The target is holo-[acyl-carrier-protein] synthase from Orientia tsutsugamushi.

Target sequence: MIYGIGTDIIHIPRIEQLINKYSTKFINRILGKNEITIYQSLSIKQQTNFVAKRFAGKESVAKAIGTGITSSLLLRDIEILNNNLGKPIVYIPNAAKILLNNIKLTEYKIDISLSDDYPLAIAFTVISASI

Starting nanobody, numbered sequentially along the chain: EVQVVESGGGLVQPGGSLRLSCAASGFISPDDVSFIAWYRQAPGNQHERVAIISVNGNANYPDSVKGRFTISRDNAKNTGYLQMNSLKSEDTAVYYCARLIIDAARYTETDYWGQGTQVTVSS

Predicted complex (target, then binder):
């Protein structure tokens, strides 16, 4: 069954402006430690697209959970990393896992799709229960 | 359990080259996120990360080794490599391979470290 869905669209120029204005302060608010490692390996243009997709992605995850971004679910606490096949994998913090367990969703799968076509980045998240 | 074994260290003259290998035993799922990193430690110094590579080949280096060191990985063989060129005396250190594995389903991060291999750059 589908527990929740989330989508988010963001303007990449908005992310460019925030990176230019706040630099590492902005990056550290959005990206987790493993994502920062990847971010640092990218060109400046690739960095902007990476951050935009992660921002949209994490907003879509928070919407699918049903809480949105809160004091107990920060953007940097959600990580979206690629596996060996290039598939994006979502990692949520323990606080979010506890929330899902409290509503008795103990066997779930989080799937995400990310896309960009300048000036837009989009993300779509589905949380489903495994049978 | 993943176990990590480094090889390829030794004595080399300044300007020389070495290639370090980082072989993992045990199963690493292609569904997991994986990084391979190389660290070094000289006496009296803290550990310094000299290279890191994601499962997708995104590599990062500090300025001290950028352009001289190249990290690579062969995911089919669960092996990482550090090609070190234009070696200098300040590159003398024990080099450690670390494998960070992030479980896809449970968000569990586990670091696996080798025992280290000595690299000595001396005339």
């Amino acid at each position: 069954m589908i527990y929740g869905i989330g989508t988010d669209i963001i303007h990449i120029p908005r992310i460019e402006q925030l990176i230019n204005k706040y630099s590492t302060k902005f990056i550290n608010r959005i990206l987790g430690k493993n994502e920062i490692t990847i971010y640092q390996s990218l060109s400046i243009k690739q960095q902007t697209n990476f951050v935009a997709k992660r921002f949209a992605g994490k907003e879509s995850v928070a919407k699918a959970i049903g809480t949105g971004i809160t004091s107990s679910l920060l953007l940097r606490d959600i990580e979206i990393l690629n596996n060996n096949l290039g598939k994006p994998i979502v990692y949520i913090p323990n606080a979010a896992k506890i929330l899902l367990n409290n509503i008795k969703l103990t066997e779930y799968k989080i799937d995400i799709s990310l896309s960009d076509d300048y000036p837009l980045a989009i993300a779509f998240t589905v949380i489903s229960a495994s049978i | 359990e993943v176990q990590v074994v480094e090889s390829g260290g030794g004595l080399v003259q300044p300007g020389g080259s070495l290639r370090l290998s980082c072989a993992a035993s045990g199963f690493i799922s292609p569904d997991d996120v994986s990084f391979i990193a190389w660290y070094r430690q000289a006496p009296g110094n803290q550990h310094e990360r000299v290279a890191i590579i994601s499962v997708n080949g995104n590599a990062n280096y500090p300025d001290s080794v950028k352009g001289r060191f190249t990290i690579s990985r062969d995911n089919a063989k669960n092996t990482g490599y550090l090609q070190m060129n234009s070696l200098k005396s300040e590159d003398t250190a024990v080099y450690y391979c670390a494998r960070l594995i992030i479980d896809a389903a449970r968000y569990t991060e586990t670091d696996y470290w080798g025992q280290g291999t000595q690299v000595t750059v001396s005339s």

All structures and binding effects here are computed; none of these binders was made or measured.

## Candidate 1

Problem: The binder's Val33 packs against target Leu81 and Tyr91, and its Val55 against target Asn84. What does V33W+V55T do?

Solution: Predicted affinity is lower, so the starting design remains the parent. No reliable pose emerges, leaving the new contacts unknown. Tryptophan may be too large for valine's place.

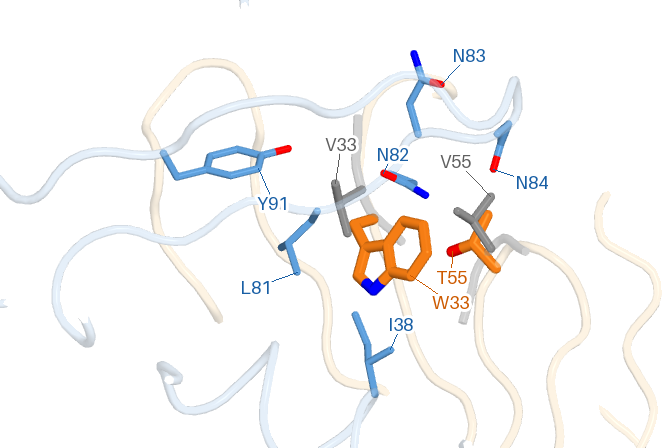
V33W+V55T near target Leu81, Asn84 and Tyr91, with old side chains gray, new ones orange and target residues blue. Each close-up shows one of several predicted models, with close polar atoms joined by dashes; a bond that most other predictions lack is treated as absent in the text.

## Candidate 2

Problem: In the binder's CDR3, Ile101 has no lasting contact and Arg106 grazes target Lys97. How does I101V+R106K fare?

Solution: It scores level with the parent, which stays. The Lys106 backbone hydrogen-bonds to target Lys97 and binder Val33 gains contacts, but binder Pro30 loses its backbone bond with target Asn84. These shifts may cancel.

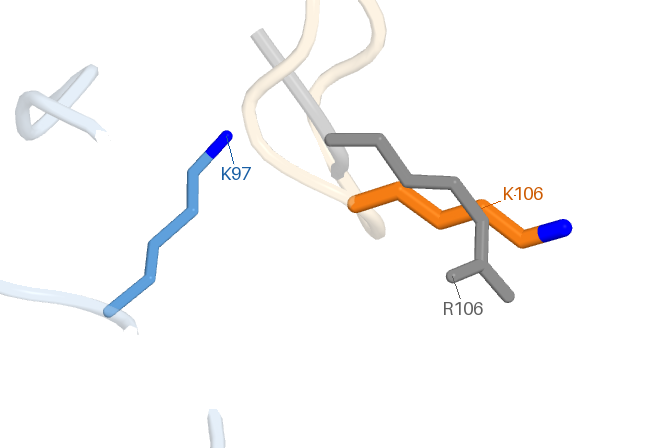
R106K beside target Lys97.

## Candidate 3

Problem: Binder Pro30 hydrogen-bonds with target Asn84, backbone to backbone, while Ala104 brushes target Ile89 and Tyr91. What follows from P30L+A104K?

Solution: A predicted loss, and the parent stands. The binder cannot be placed with confidence, so no contacts explain the result.

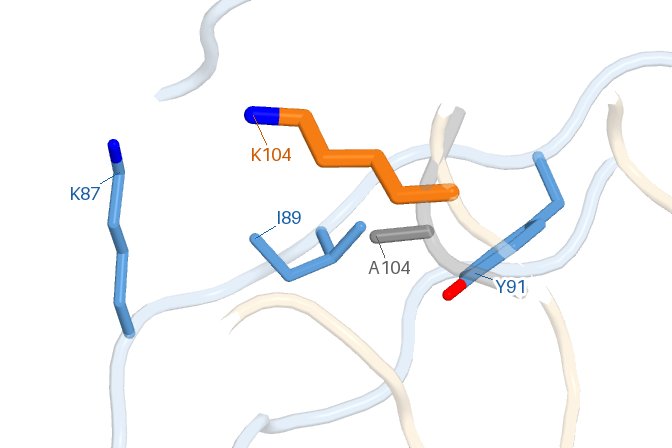
A104K near target Lys87, Ile89 and Tyr91.

## Candidate 4

Problem: The binder's Asn56 just reaches target Asn82 and Asn83, and its Leu100 skims target Asn34. Where does N56L+L100K rank?

Solution: It scores above the parent and replaces it. Leu56 packs against target Asn82 and Gly86, and Lys100 hydrogen-bonds to target Asn34, although binder Pro30 loses its backbone bond. Leucine plausibly covers the strand surface better, while lysine offers the helix a hydrogen-bond donor. Either could be responsible.

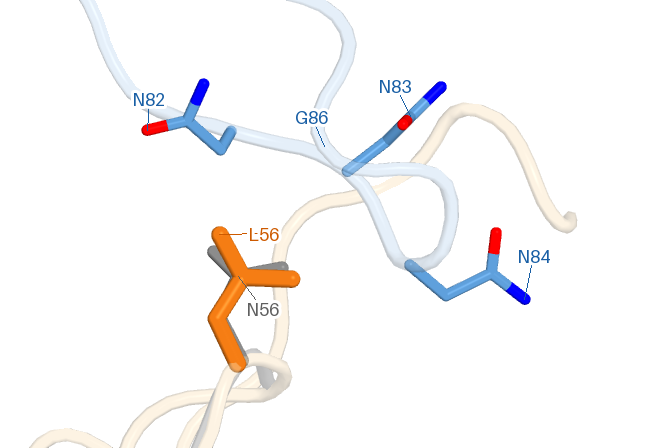
N56L near target Asn82 and Gly86.

## Candidate 5

Problem: Binder Pro30 now only grazes target Asn83 and Asn84, and the Arg106 backbone bonds to target Lys97. What comes of P30T+R106H?

Solution: Predicted affinity is about the same, and neither change is kept. The Thr30 backbone bonds to target Asn83, while His106 hardly reaches target Lys97, perhaps an even trade.

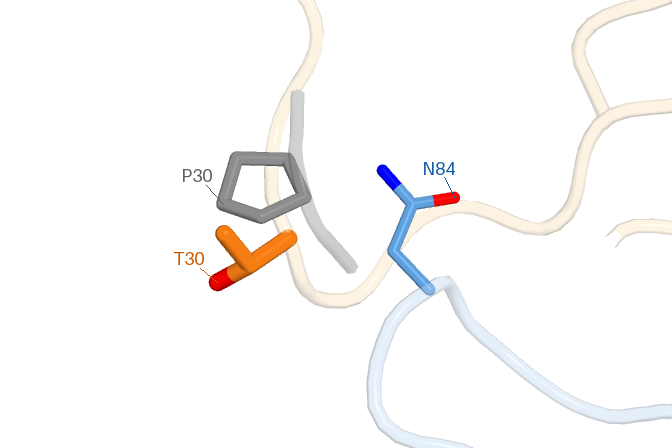
P30T beside target Asn84.

## Candidate 6

Problem: Binder Asp31 lightly touches target Asn83, Ile89 and Tyr91. Binder Tyr107 hydrogen-bonds to target Glu79 and lies against target Tyr91. What should we expect of D31S+Y107G?

Solution: A predicted gain, and both changes carry forward. Gly107 gives up nearly all of tyrosine's contacts, but the Ser31 backbone bonds to target Asn83. Binder Pro30 regains its bond with target Asn84, and binder Val33 packs against target Ile89. Removing a bulky ring or a charge may let CDR1 settle closer.

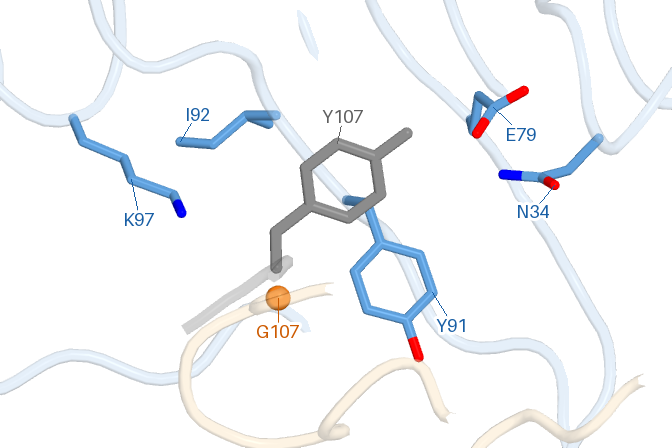
Y107G near target Glu79 and Tyr91.

## Candidate 7

Problem: The backbones of binder Ser31 and Arg106 bond to target Asn83 and Lys97, respectively. How does S31Q+R106D compare?

Solution: This is a better predicted binder and becomes the parent. Both backbone bonds persist, so the contacts do not explain the gain.

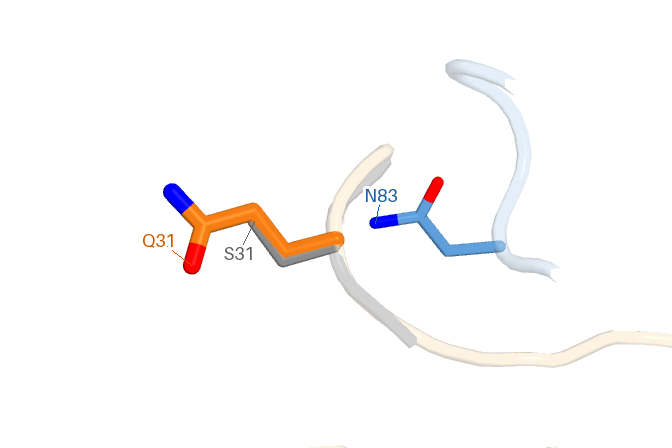
S31Q beside target Asn83.

## Candidate 8

Problem: Binder Gln31 bonds through its backbone to target Asn83, and Asp103 skims target Tyr91. What does Q31D+D103S do?

Solution: Predicted binding hardly moves, and the parent stays. Asp31 loses the bond, and Ser103 remains marginal. A hydrogen bond gained between binder Asn60 and target Gln40 may compensate.

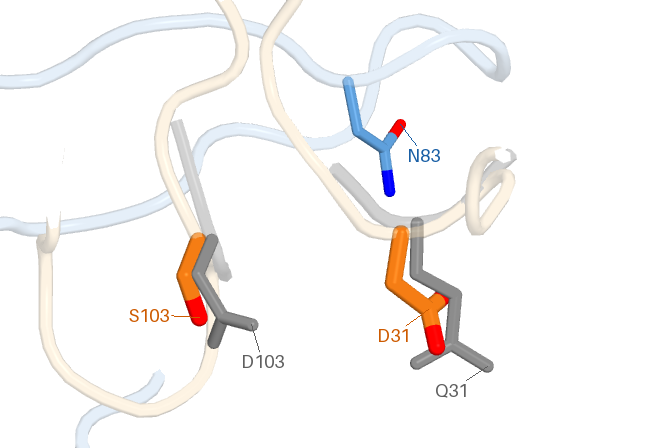
Q31D+D103S, with target Asn83.

## Candidate 9

Problem: Binder Val33 rests against target Leu81, Ile89 and Tyr91, and binder Phe35 against Asn34 and Ile38 of a target helix. How does V33Y+F35N fare?

Solution: It scores far below the parent and is dropped. Tyr33 keeps only target Leu81, and Asn35 has no stable partner. Tyrosine probably fits the hydrophobic patch poorly, and small, polar asparagine is unlikely to replace phenylalanine's broad face.

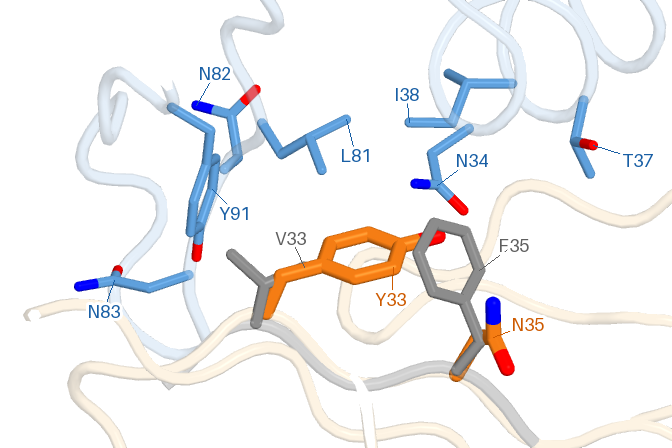
V33Y+F35N near target Asn34, Ile38, Leu81 and Tyr91.

## Candidate 10

Problem: Binder Val33 sits on that same patch, while Ala59 brushes target Ser41. What about V33W+A59L?

Solution: The predicted loss is large, and the parent stands. No trustworthy pose is found. Every candidate with an aromatic residue at binder position 33 has lost ground, suggesting a size limit, though each carries a second change.

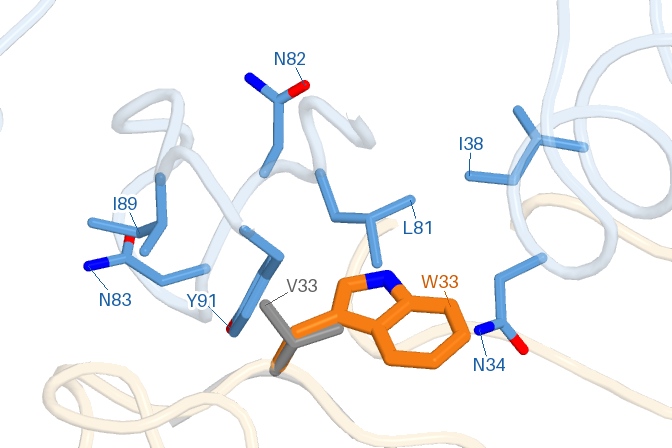
V33W near target Leu81, Ile89 and Tyr91.

## Candidate 11

Problem: In the binder's CDR2, Asn58 packs against target Ile38, and Asn60 bonds to the backbone of target Gln40. Where does N58S+N60Y land?

Solution: Predicted affinity is slightly lower, so the parent is retained. Ser58 only grazes target Ser41 and Leu42, while Tyr60 lies against target Gln40 and Ser41. The ring's packing may partly repay the lost contacts.

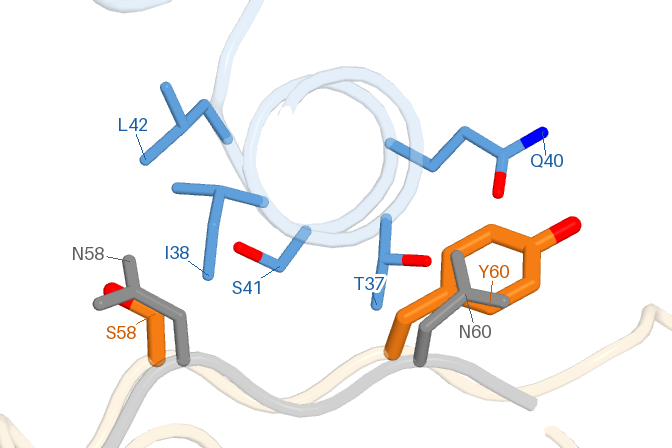
N58S+N60Y near target Ile38, Gln40 and Ser41.

## Candidate 12

Problem: Binder Pro30 shares a backbone bond with target Asn84 and rests on target Leu85; binder Ala59 skims target Ser41. What follows from P30S+A59S?

Solution: The prediction is essentially unchanged, as is the parent. Ser30 keeps the bond without the packing, and Ser59 stays peripheral. Proline's ring seems dispensable, though new hydrogen bonds from binder Asn58 and Asn60 could mask a cost.

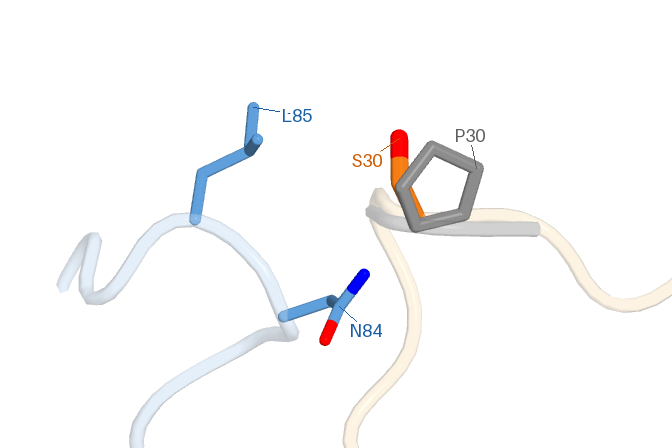
P30S near target Asn84 and Leu85.

## Candidate 13

Problem: The binder's Gln31 backbone bonds to target Asn83, and its Phe35 covers target Asn34 and Ile38. What does Q31H+F35H bring?

Solution: A far poorer predicted binder, which is set aside. His31 keeps the backbone bond, but His35 scarcely meets target Asn34, and binder Lys100 loses its bond to that residue. The smaller, more polar ring at 35 is the likelier cause, echoing F35N.

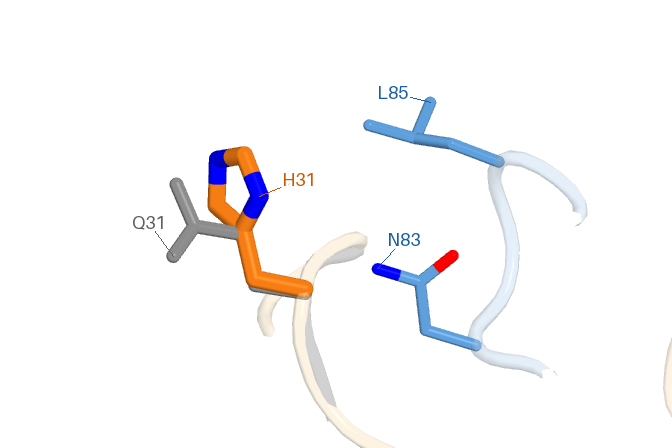
Q31H near target Asn83 and Leu85.

## Candidate 14

Problem: Binder Ile52 lies against target Thr37, and binder Asn60 bonds to the target's Gln40 backbone. How does I52Q+N60K compare?

Solution: It is predicted to destabilize the complex greatly and is not kept. Gln52 still packs against target Thr37, and Lys60 both bonds to and rests on target Gln40, so the contacts give no clear reason. Burying a polar amide in isoleucine's place may be costly.

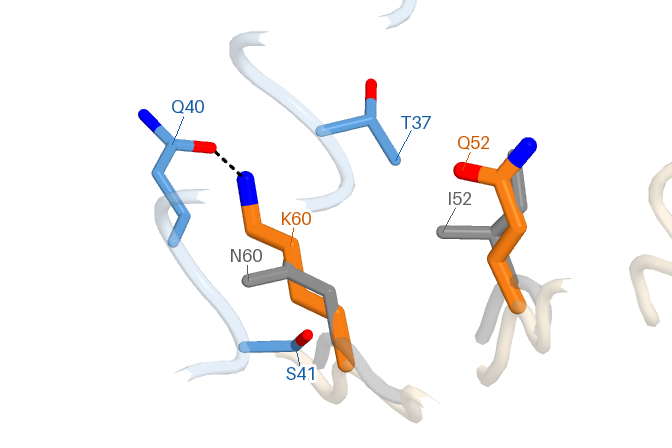
I52Q+N60K near target Thr37, Gln40 and Ser41.

## Candidate 15

Problem: Binder Asn58 and Asn60 meet the target helix at Ile38 and Gln40. What comes of N58W+N60S?

Solution: It scores below the parent, which stays. Trp58 packs against target Leu42 and Gln46 instead, and Ser60 loses the hydrogen bond. The asparagines may simply have a more suitable reach for this helix.

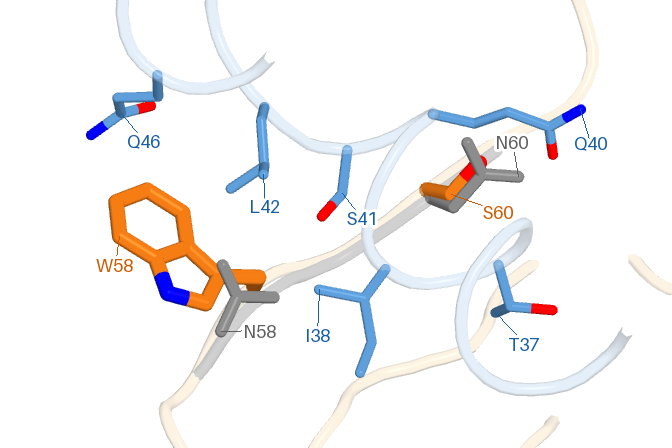
N58W+N60S near target Ile38, Gln40, Leu42 and Gln46.

## Candidate 16

Problem: Binder Gln31 and Asp106 bond through their backbones to target Asn83 and Lys97, respectively. What does Q31D+D106K do?

Solution: Predicted affinity holds about steady, and the parent remains. Asp31 loses its bond, while Lys106 keeps its own despite the reversed charge. This argues against charge pairing with target Lys97 as the reason for candidate 7's gain.

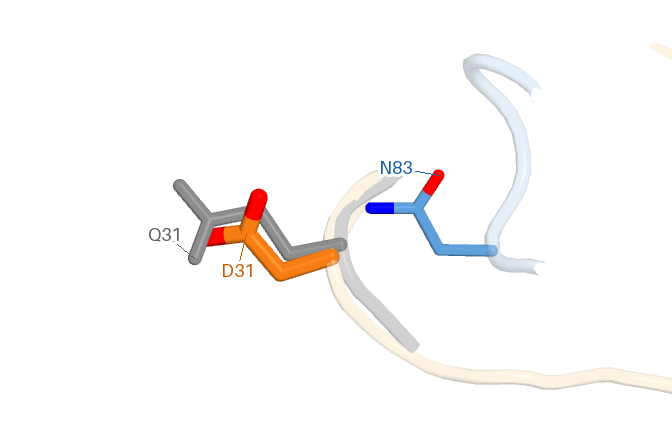
Q31D beside target Asn83.

## What the target wants

Candidate 7 is the best overall, carrying D31Q+N56L+L100K+R106D+Y107G relative to the start. It is a far better predicted binder, with an interface modelled at moderate confidence.

Final sequence: EVQVVESGGGLVQPGGSLRLSCAASGFISPQDVSFIAWYRQAPGNQHERVAIISVLGNANYPDSVKGRFTISRDNAKNTGYLQMNSLKSEDTAVYYCARKIIDAADGTETDYWGQGTQVTVSS

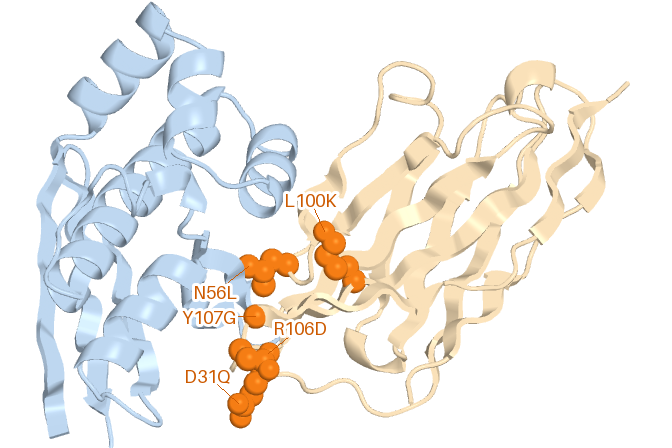
The final complex, with the target pale blue, the binder pale orange and side chains that differ from the start as orange spheres.

The predictions favor a nonpolar center on the binder: compact Val33 on target Leu81, Ile89 and Tyr91, aromatic Phe35 on target Asn34 and Ile38, and aliphatic Ile52 on target Thr37. Around it they favor leucine at 56 against target Asn82, a long hydrogen-bond donor at 100 for target Asn34, and asparagines at 58 and 60 along the helix. Binder position 107 needs no ring. Positions 30, 31 and 106 bond through their backbones and accept several side chains.

Because the changes come in pairs, each preference is an inference. The predictions argue most strongly against large aromatics at binder position 33, smaller polar residues at 35, and glutamine at 52 combined with lysine at 60.